# Fitting a minibinder to a bacterial DUF721 protein

The surface this binder covers on its target, a bacterial DUF721 domain-containing protein, spans a pair of strands, the loop between them and a neighboring helix. It mixes proline, methionine and tryptophan with charged side chains. The binder, 65 residues long, meets it with two helices.

Target sequence: MTEPVMSPHELRRLQQRYRHLQAEVAQLGWIVQGSLMPKTPRAWRLTRKVQGKTITLALSAAQAEAFRQAIANHRRLEDLLHEMRHLSEIALLGSAPGVKKRPRPTRPKPPLT

Starting binder sequence: SKEEKEILEIMKDMLIEQFTQQALTLAKLIDEGKLSDKEAEKYFKIYQKEHNKISKKIEELLKKA

This is the structural model for those sequences.
Amino acid sequence: MTEPVMSPHELRRLQQRYRHLQAEVAQLGWIVQGSLMPKTPRAWRLTRKVQGKTITLALSAAQAEAFRQAIANHRRLEDLLHEMRHLSEIALLGSAPGVKKRPRPTRPKPPLT
Amino acid sequence: SKEEKEILEIMKDMLIEQFTQQALTLAKLIDEGKLSDKEAEKYFKIYQKEHNKISKKIEELLKKA
């Protein structure tokens, strides 16, 4: 039986970080996936892939500004989720004994003298 | 290399953001009466040409990476 990898202090810091990320997700505004491209200063296109197909929307400049913020929110959400998944793995691996693995024969590390 | 591709993708995103901001600024100046549509189109085409040139170069580098 292996000992948990994570100390109680490390686990508490990780849980605090995770709750912070959850709070940040709750504060995000609208989210939109896609790419903006202006055709003229007043005529914009939003493109995105849906089931492998490219879908486009024609937008005014005012709409494009709002969609720009929503696209940024979506990118932030992706970053938040990525970190939350990473922390989840660390917490779960560190909270219970892992599988025992027979040590491979290797040269011993030099002892501290 | 993966690191080179990642850096180039970041540069491409920054380029798109710069062009987006330039175009939104032109639209705002038209709405405020500080620029005519004709003047704004002239600047837009300059920005678009610069964007396309740099974007093409980044895509060429991505193919090599």
């Amino acid at each position: 039986m292996t000992e948990p990898v994570m100390s109680p202090h490390e686990l508490r810091r990780l849980q605090q970080r995770y709750r912070h990320l959850q709070a940040e997700v709750a504060q995000l505004g609208w989210i939109v996936q896609g790419s903006l491209m202006p055709k003229t200063p007043r005529a914009w296109r939003l493109t995105r892939k849906v089931q492998g197909k490219t879908i486009t929307l024609a937008l005014s400049a005012a709409q494009a500004e709002a969609f720009r913020q929503a696209i940024a929110n979506h990118r932030r959400l992706e970053d938040l989720l990525h970190e939350m998944r990473h922390l989840s793995e660390i917490a779960l691996l560190g909270s219970a004994p892992g599988v025992k693995k027979r040590p491979r024969p290797t040269r011993p590390k030099p002892p501290l003298t | 290399s993966k690191e080179e591709k990642e850096i180039l993708e970041i540069m491409k995103d920054m380029l798109i953001e710069q062009f987006t901001q330039q175009a939104l600024t032109l639209a705002k100046l038209i709405d405020e009466g500080k620029l005519s549509d004709k003047e704004a189109e002239k600047y837009f085409k300059i920005y678009q040409k610069e964007h396309n040139k740099i974007s093409k170069k980044i895509e060429e580098l991505l193919k090599k990476a």

Every structure and binding effect described here is a model's prediction, not an experimental result. Each design makes one change to the binder of the best design so far and is compared with it.

## Along the binder's first helix

Problem: The binder's Glu17 forms a salt bridge with the target's Arg68. What happens with E17D, which shortens the acid?

Solution: The change is predicted to improve binding, and this becomes the best design so far. Asp17 pairs with the target's Arg75 and hydrogen-bonds to Arg68 through its own backbone, while the binder's Thr20 gains a hydrogen bond to Arg68. In this setting, the shorter acid may let Arg68 settle against the helix.

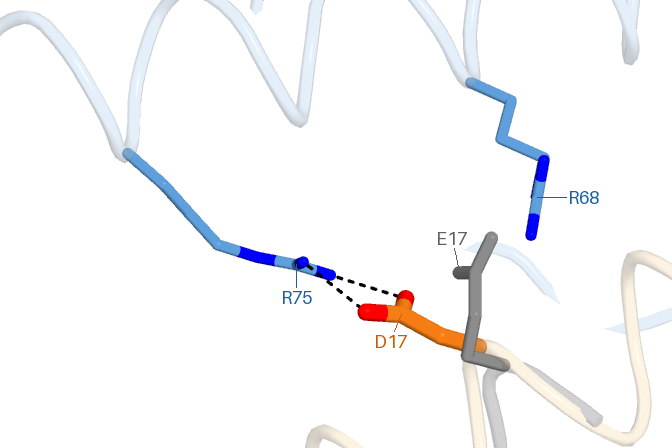
E17D beside the target's Arg68 and Arg75, with the old side chain gray, the new one orange and target residues blue. Throughout, dashed lines are the polar contacts of just the one model drawn; the text counts only contacts that most of the models share.

Problem: The binder's Leu24 rests against the target's Trp44 and Glu65. How does L24M fare?

Solution: It is predicted to impair binding, so leucine stays. Met24 also reaches the target's Ala64 and Arg68, and the binder's Lys28 gains a salt bridge with Glu65. These additions do not explain the loss, though a flexible methionine may cost more to hold in place.

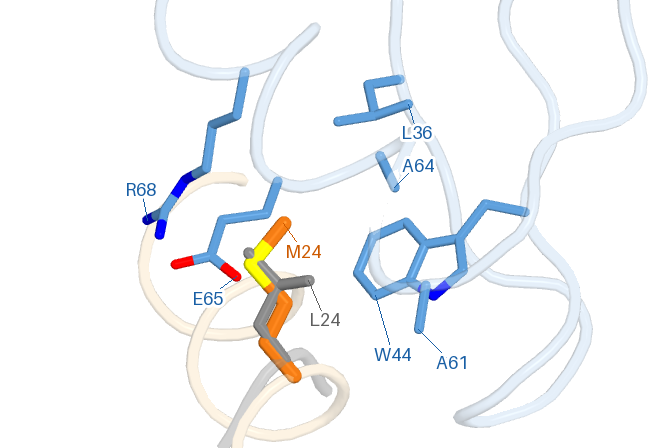
L24M among the target's Trp44, Ala64, Glu65 and Arg68.

Problem: The binder's Phe19 lies on the target's Met37 and Pro38. What does F19M do?

Solution: The model predicts a large loss of binding, and the change is dropped. Met19 leaves Met37 and only grazes Pro38, and the binder's Asp17 and Thr20 lose their hydrogen bonds to the target's Arg68. The broad ring probably steadies the helix on the strand in a way that a slender chain cannot.

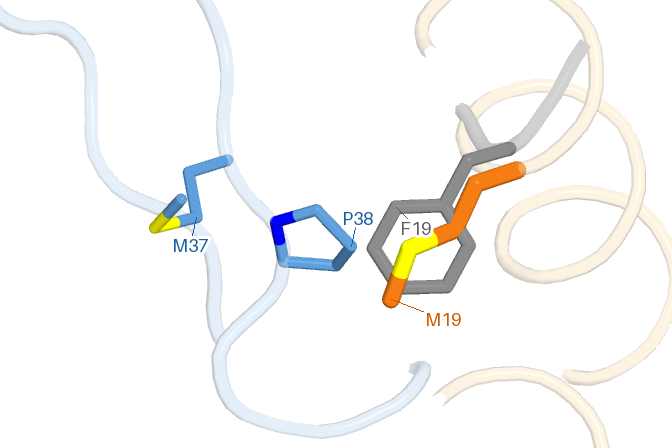
F19M next to the target's Met37 and Pro38.

Problem: The binder's Ile30 leans on Arg42 in the target's loop. Does moving its branch point with I30L matter?

Solution: Predicted binding is about the same, and isoleucine is kept. Leu30 touches the same arginine, suggesting that either nonpolar shape can sit along its side chain.

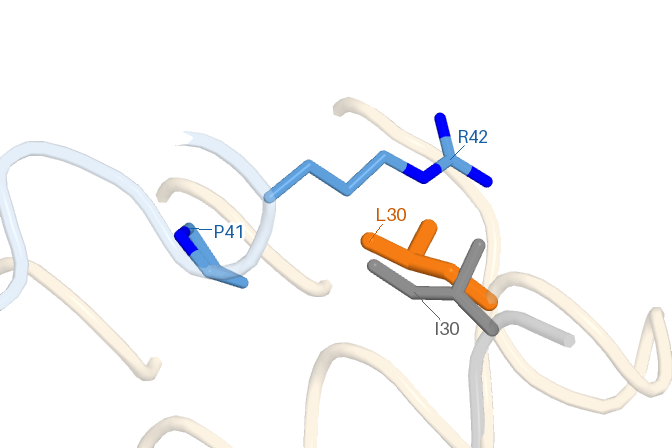
I30L near the target's Pro41 and Arg42.

## The two ends of the helical contact

Problem: The binder's Asp17 pairs with the target's Arg75 and has a backbone hydrogen bond to Arg68. What follows from reversing its charge with D17R?

Solution: This design is predicted to impair binding and is set aside. The backbone bond survives, but the binder's Asp13 takes over the pairing with Arg75, and its His51 loses touch with the target's Met37. A positive side chain is probably repelled by the nearby target arginines.

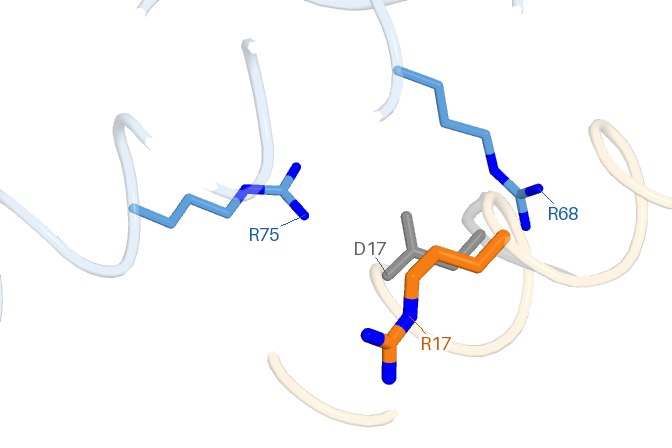
D17R with the target's Arg68 and Arg75.

Problem: The binder's Ile30 makes a nonpolar contact with the target's Arg42. What is the effect of placing an acid there with I30D?

Solution: It is predicted to impair binding severely, so Ile30 remains. Asp30 still touches Arg42 and even forms a salt bridge with it, so the contacts alone do not explain the result. The binder's Asp31 and Asp37 already engage that arginine, and another acid may crowd like charges together while removing nonpolar surface. Aspartate is also poor at supporting a helix.

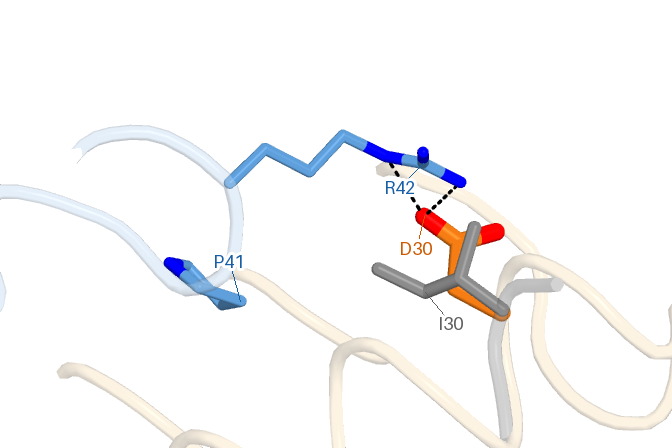
I30D at the target's Pro41 and Arg42.

Problem: The binder's Ile16 only brushes the target's Leu36 and Met37. What comes of I16L?

Solution: The change is predicted to leave binding essentially unaltered and is not adopted. Leu16 settles on Met37, but the binder's His51 loses that contact, and Asp17 switches its salt bridge from the target's Arg75 to Arg68. The exchanges may simply cancel.

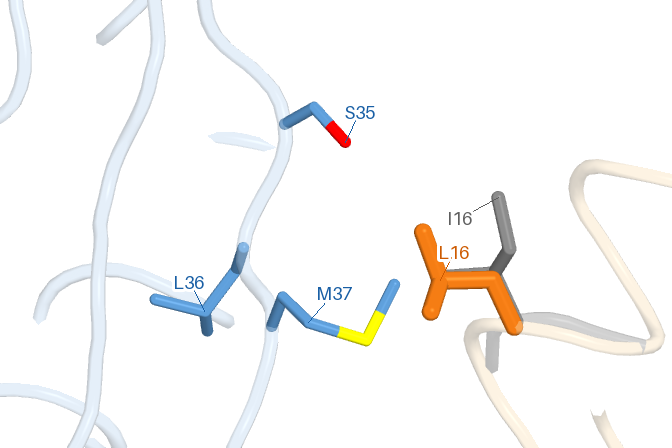
I16L alongside the target's Ser35, Leu36 and Met37.

## Around the target's Arg68 and Arg42

Problem: The binder's Thr20 touches the target's Trp44 and hydrogen-bonds to Arg68. How does the longer side chain of T20Q fare?

Solution: Binding is predicted to improve, making this the best design so far, with E17D/T20Q carried forward. Gln20 keeps threonine's contacts, lies against Arg68 and adds a hydrogen bond to the backbone of the target's Leu36. The binder's Asp17 now pairs with Arg68 instead of Arg75. Glutamine's reach, and an amide that both donates and accepts hydrogen bonds, probably let it link the target's strand and helix.

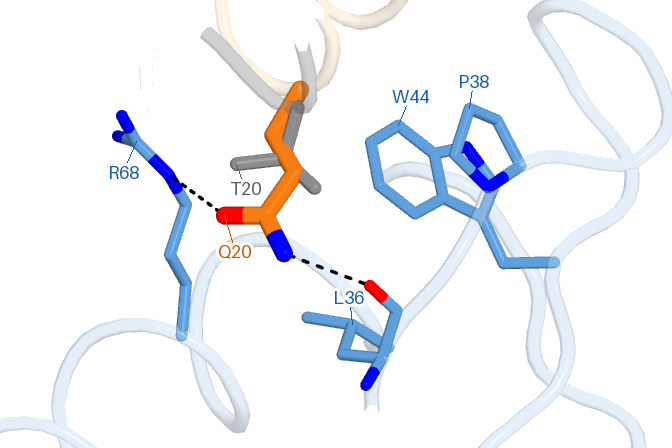
T20Q amid the target's Leu36, Pro38, Trp44 and Arg68.

Problem: The binder's Gln21 also hydrogen-bonds to the target's Arg68. What happens with the nonpolar Q21M?

Solution: The prediction hardly moves, and Gln21 stays. Met21 rests against Arg68 without a hydrogen bond, and the binder's Asp17 loses its backbone bond to that arginine. Packing may compensate, or these bonds may contribute little.

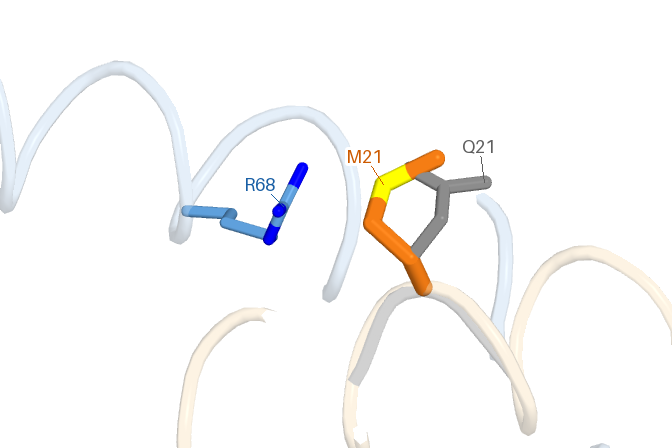
Q21M beside the target's Arg68.

Problem: On the binder's second helix, Asp37 forms a salt bridge with the target's Arg42. Does lengthening it with D37E make a difference?

Solution: No clear change in binding is predicted, so aspartate is retained. Glu37 makes the same salt bridge, probably because a flexible arginine on a loop can meet an acid of either length.

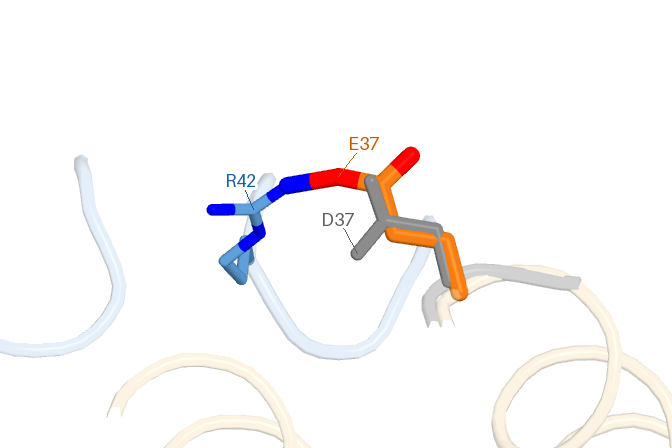
D37E with the target's Arg42.

## The target's prolines and the binder's helical scaffold

Problem: The binder's Ala23 sits against the target's Pro38 and Trp44. What does the larger side chain of A23L do here?

Solution: It is predicted to impair binding greatly and is discarded. Leu23 adds a contact with the target's Pro41, but the binder's Phe19 and His51 lose Met37, and its Phe44 loses Pro38. The extra bulk seems to act as a wedge, lifting both binder helices away from the strand.

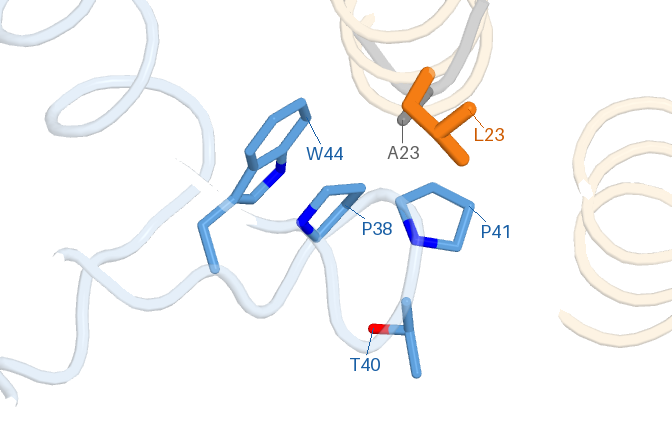
A23L among the target's Pro38, Thr40, Pro41 and Trp44.

Problem: The binder's Leu15 has no lasting contact with the target. What results from trimming it with L15A?

Solution: Predicted binding holds about level, and leucine is left in place. Ala15 makes no lasting contact either, and since alanine suits helices, the scaffold probably keeps its shape.

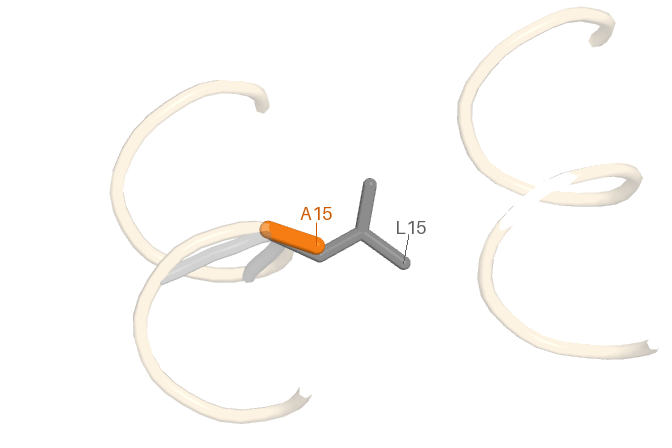
L15A, with no target residue close enough to be drawn.

Problem: Phe44, on the binder's second helix, covers the target's Pro38, Lys39, Thr40 and Pro41. How does adding a hydroxyl with F44Y turn out?

Solution: The change is predicted to impair binding, so phenylalanine stays. Tyr44 keeps the packing and adds hydrogen bonds to the backbone of Pro38 and Lys39, which leaves the loss unexplained by contacts. Possibly those bonds do not repay the cost of stripping water from the hydroxyl.

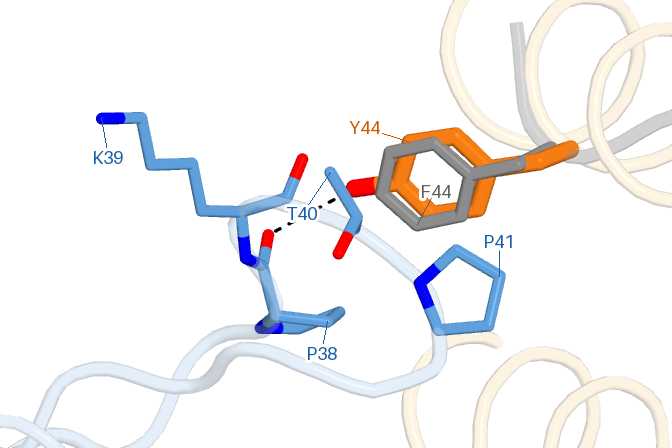
F44Y against the target's Pro38, Lys39, Thr40 and Pro41.

## The arginines of the target's helix

Problem: What if the binder's Gln21, which hydrogen-bonds to the target's Arg68, becomes aromatic through Q21Y?

Solution: Binding is predicted to be much as before, and the change is not kept. Tyr21 scarcely meets Arg68. Together with the methionine result, this suggests that the glutamine's hydrogen bond is dispensable.

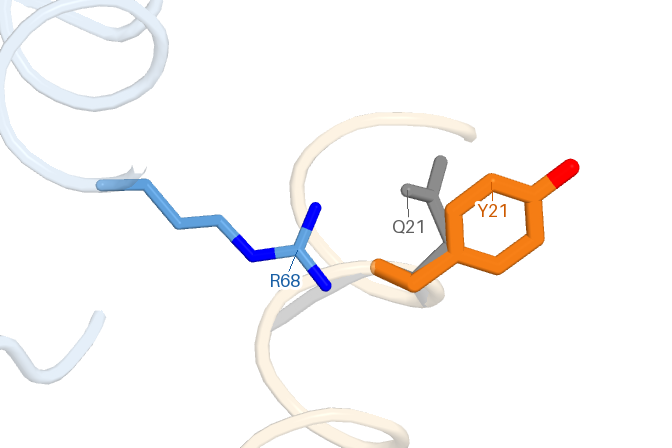
Q21Y near the target's Arg68.

Problem: With Gln20 in place, the binder's Asp17 has a salt bridge and a backbone hydrogen bond to the target's Arg68. What does restoring glutamate with D17E do?

Solution: The predicted effect is negligible, and Asp17 stays. Glu17 keeps the backbone bond and pairs with the target's Arg75. Aspartate's earlier advantage thus appears to depend on its neighbors: Gln20 may now hold Arg68 well enough that the acid's length matters little.

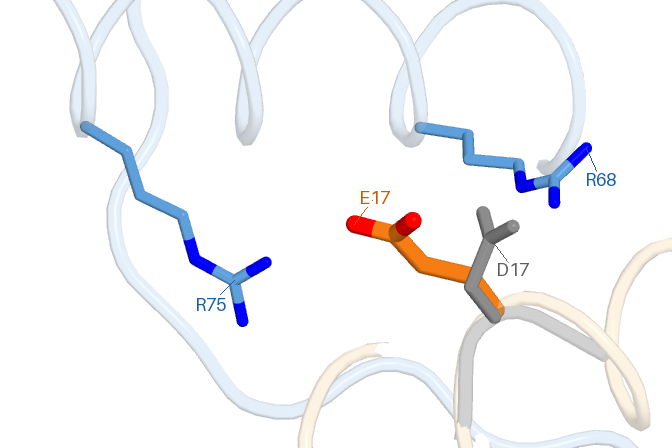
D17E with the target's Arg68 and Arg75.

Problem: D17N removes the charge that the binder's Asp17 uses to pair with the target's Arg68. How does that design compare?

Solution: It comes out about even in predicted binding and is not taken up. Asn17 keeps the backbone bond and replaces the salt bridge with a hydrogen bond to Arg68. A neutral polar partner seems sufficient, at least alongside Gln20.

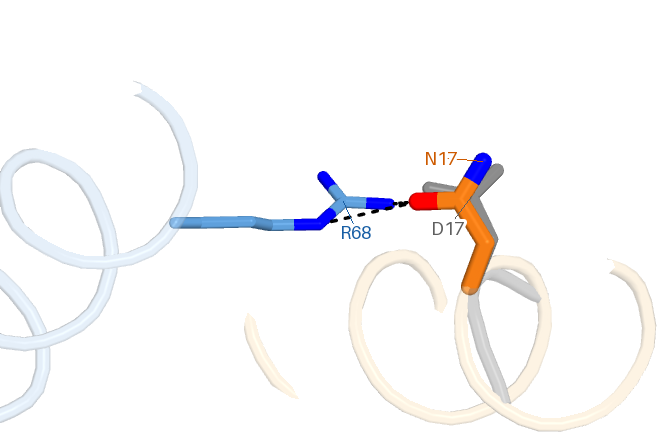
D17N next to the target's Arg68.

Problem: The binder's Asp13 forms a salt bridge with the target's Arg75. What is the outcome of D13S?

Solution: The model predicts little difference in binding, so Asp13 remains. Ser13 makes only glancing contact with Arg75. The salt bridge lies at the edge of the interface, where water probably weakens its contribution.

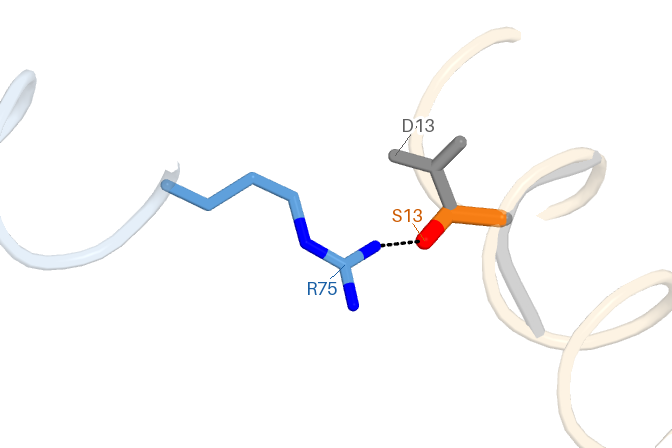
D13S beside the target's Arg75.

## What this target wants from a binder

The best design overall is E17D/T20Q. It is predicted to bind far better than the starting binder, and its modelled interface is a confident one.

Final binder sequence: SKEEKEILEIMKDMLIDQFQQQALTLAKLIDEGKLSDKEAEKYFKIYQKEHNKISKKIEELLKKA

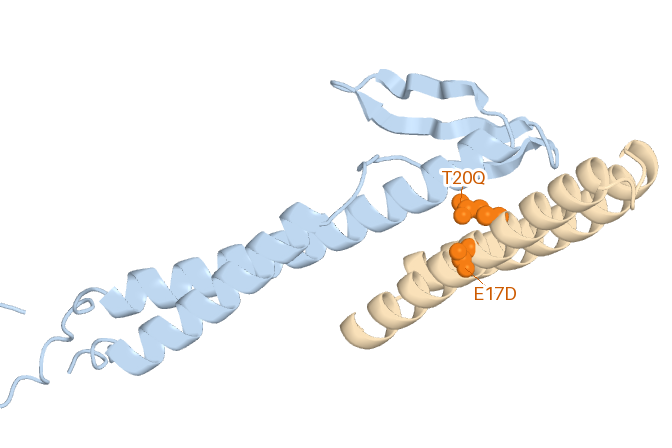
The final complex, with the target pale blue, the binder pale orange and the side chains changed by E17D/T20Q as orange spheres.

The predictions favor a closely fitted nonpolar center. On the binder, that means the aromatic Phe19 over the target's Met37 and Pro38, the small Ala23 against Pro38 and Trp44, and Leu24 beside Trp44. The binder's Phe44 covers the target from Pro38 to Pro41, and its Leu26 and Ala27, never varied, also rest on Pro41.

Next to this center, they favor glutamine at binder position 20, long enough to join the backbone of the target's Leu36 to Arg68. With it in place, position 17 accepts aspartate, glutamate or asparagine. At the target's Arg42, they favor isoleucine or leucine at binder position 30, with either acid serving at 37. Binder positions 13, 15, 16 and 21 tolerate the substitutions tried.

The predictions argue against bulk at binder position 23, losing the ring at 19, aspartate at 30, a positive charge at 17, methionine at 24 and a hydroxyl on the ring at 44. Several of these changes add a contact, a hydrogen bond or a salt bridge and still lower predicted binding, so a new interaction is best judged together with what it displaces and what it costs to form.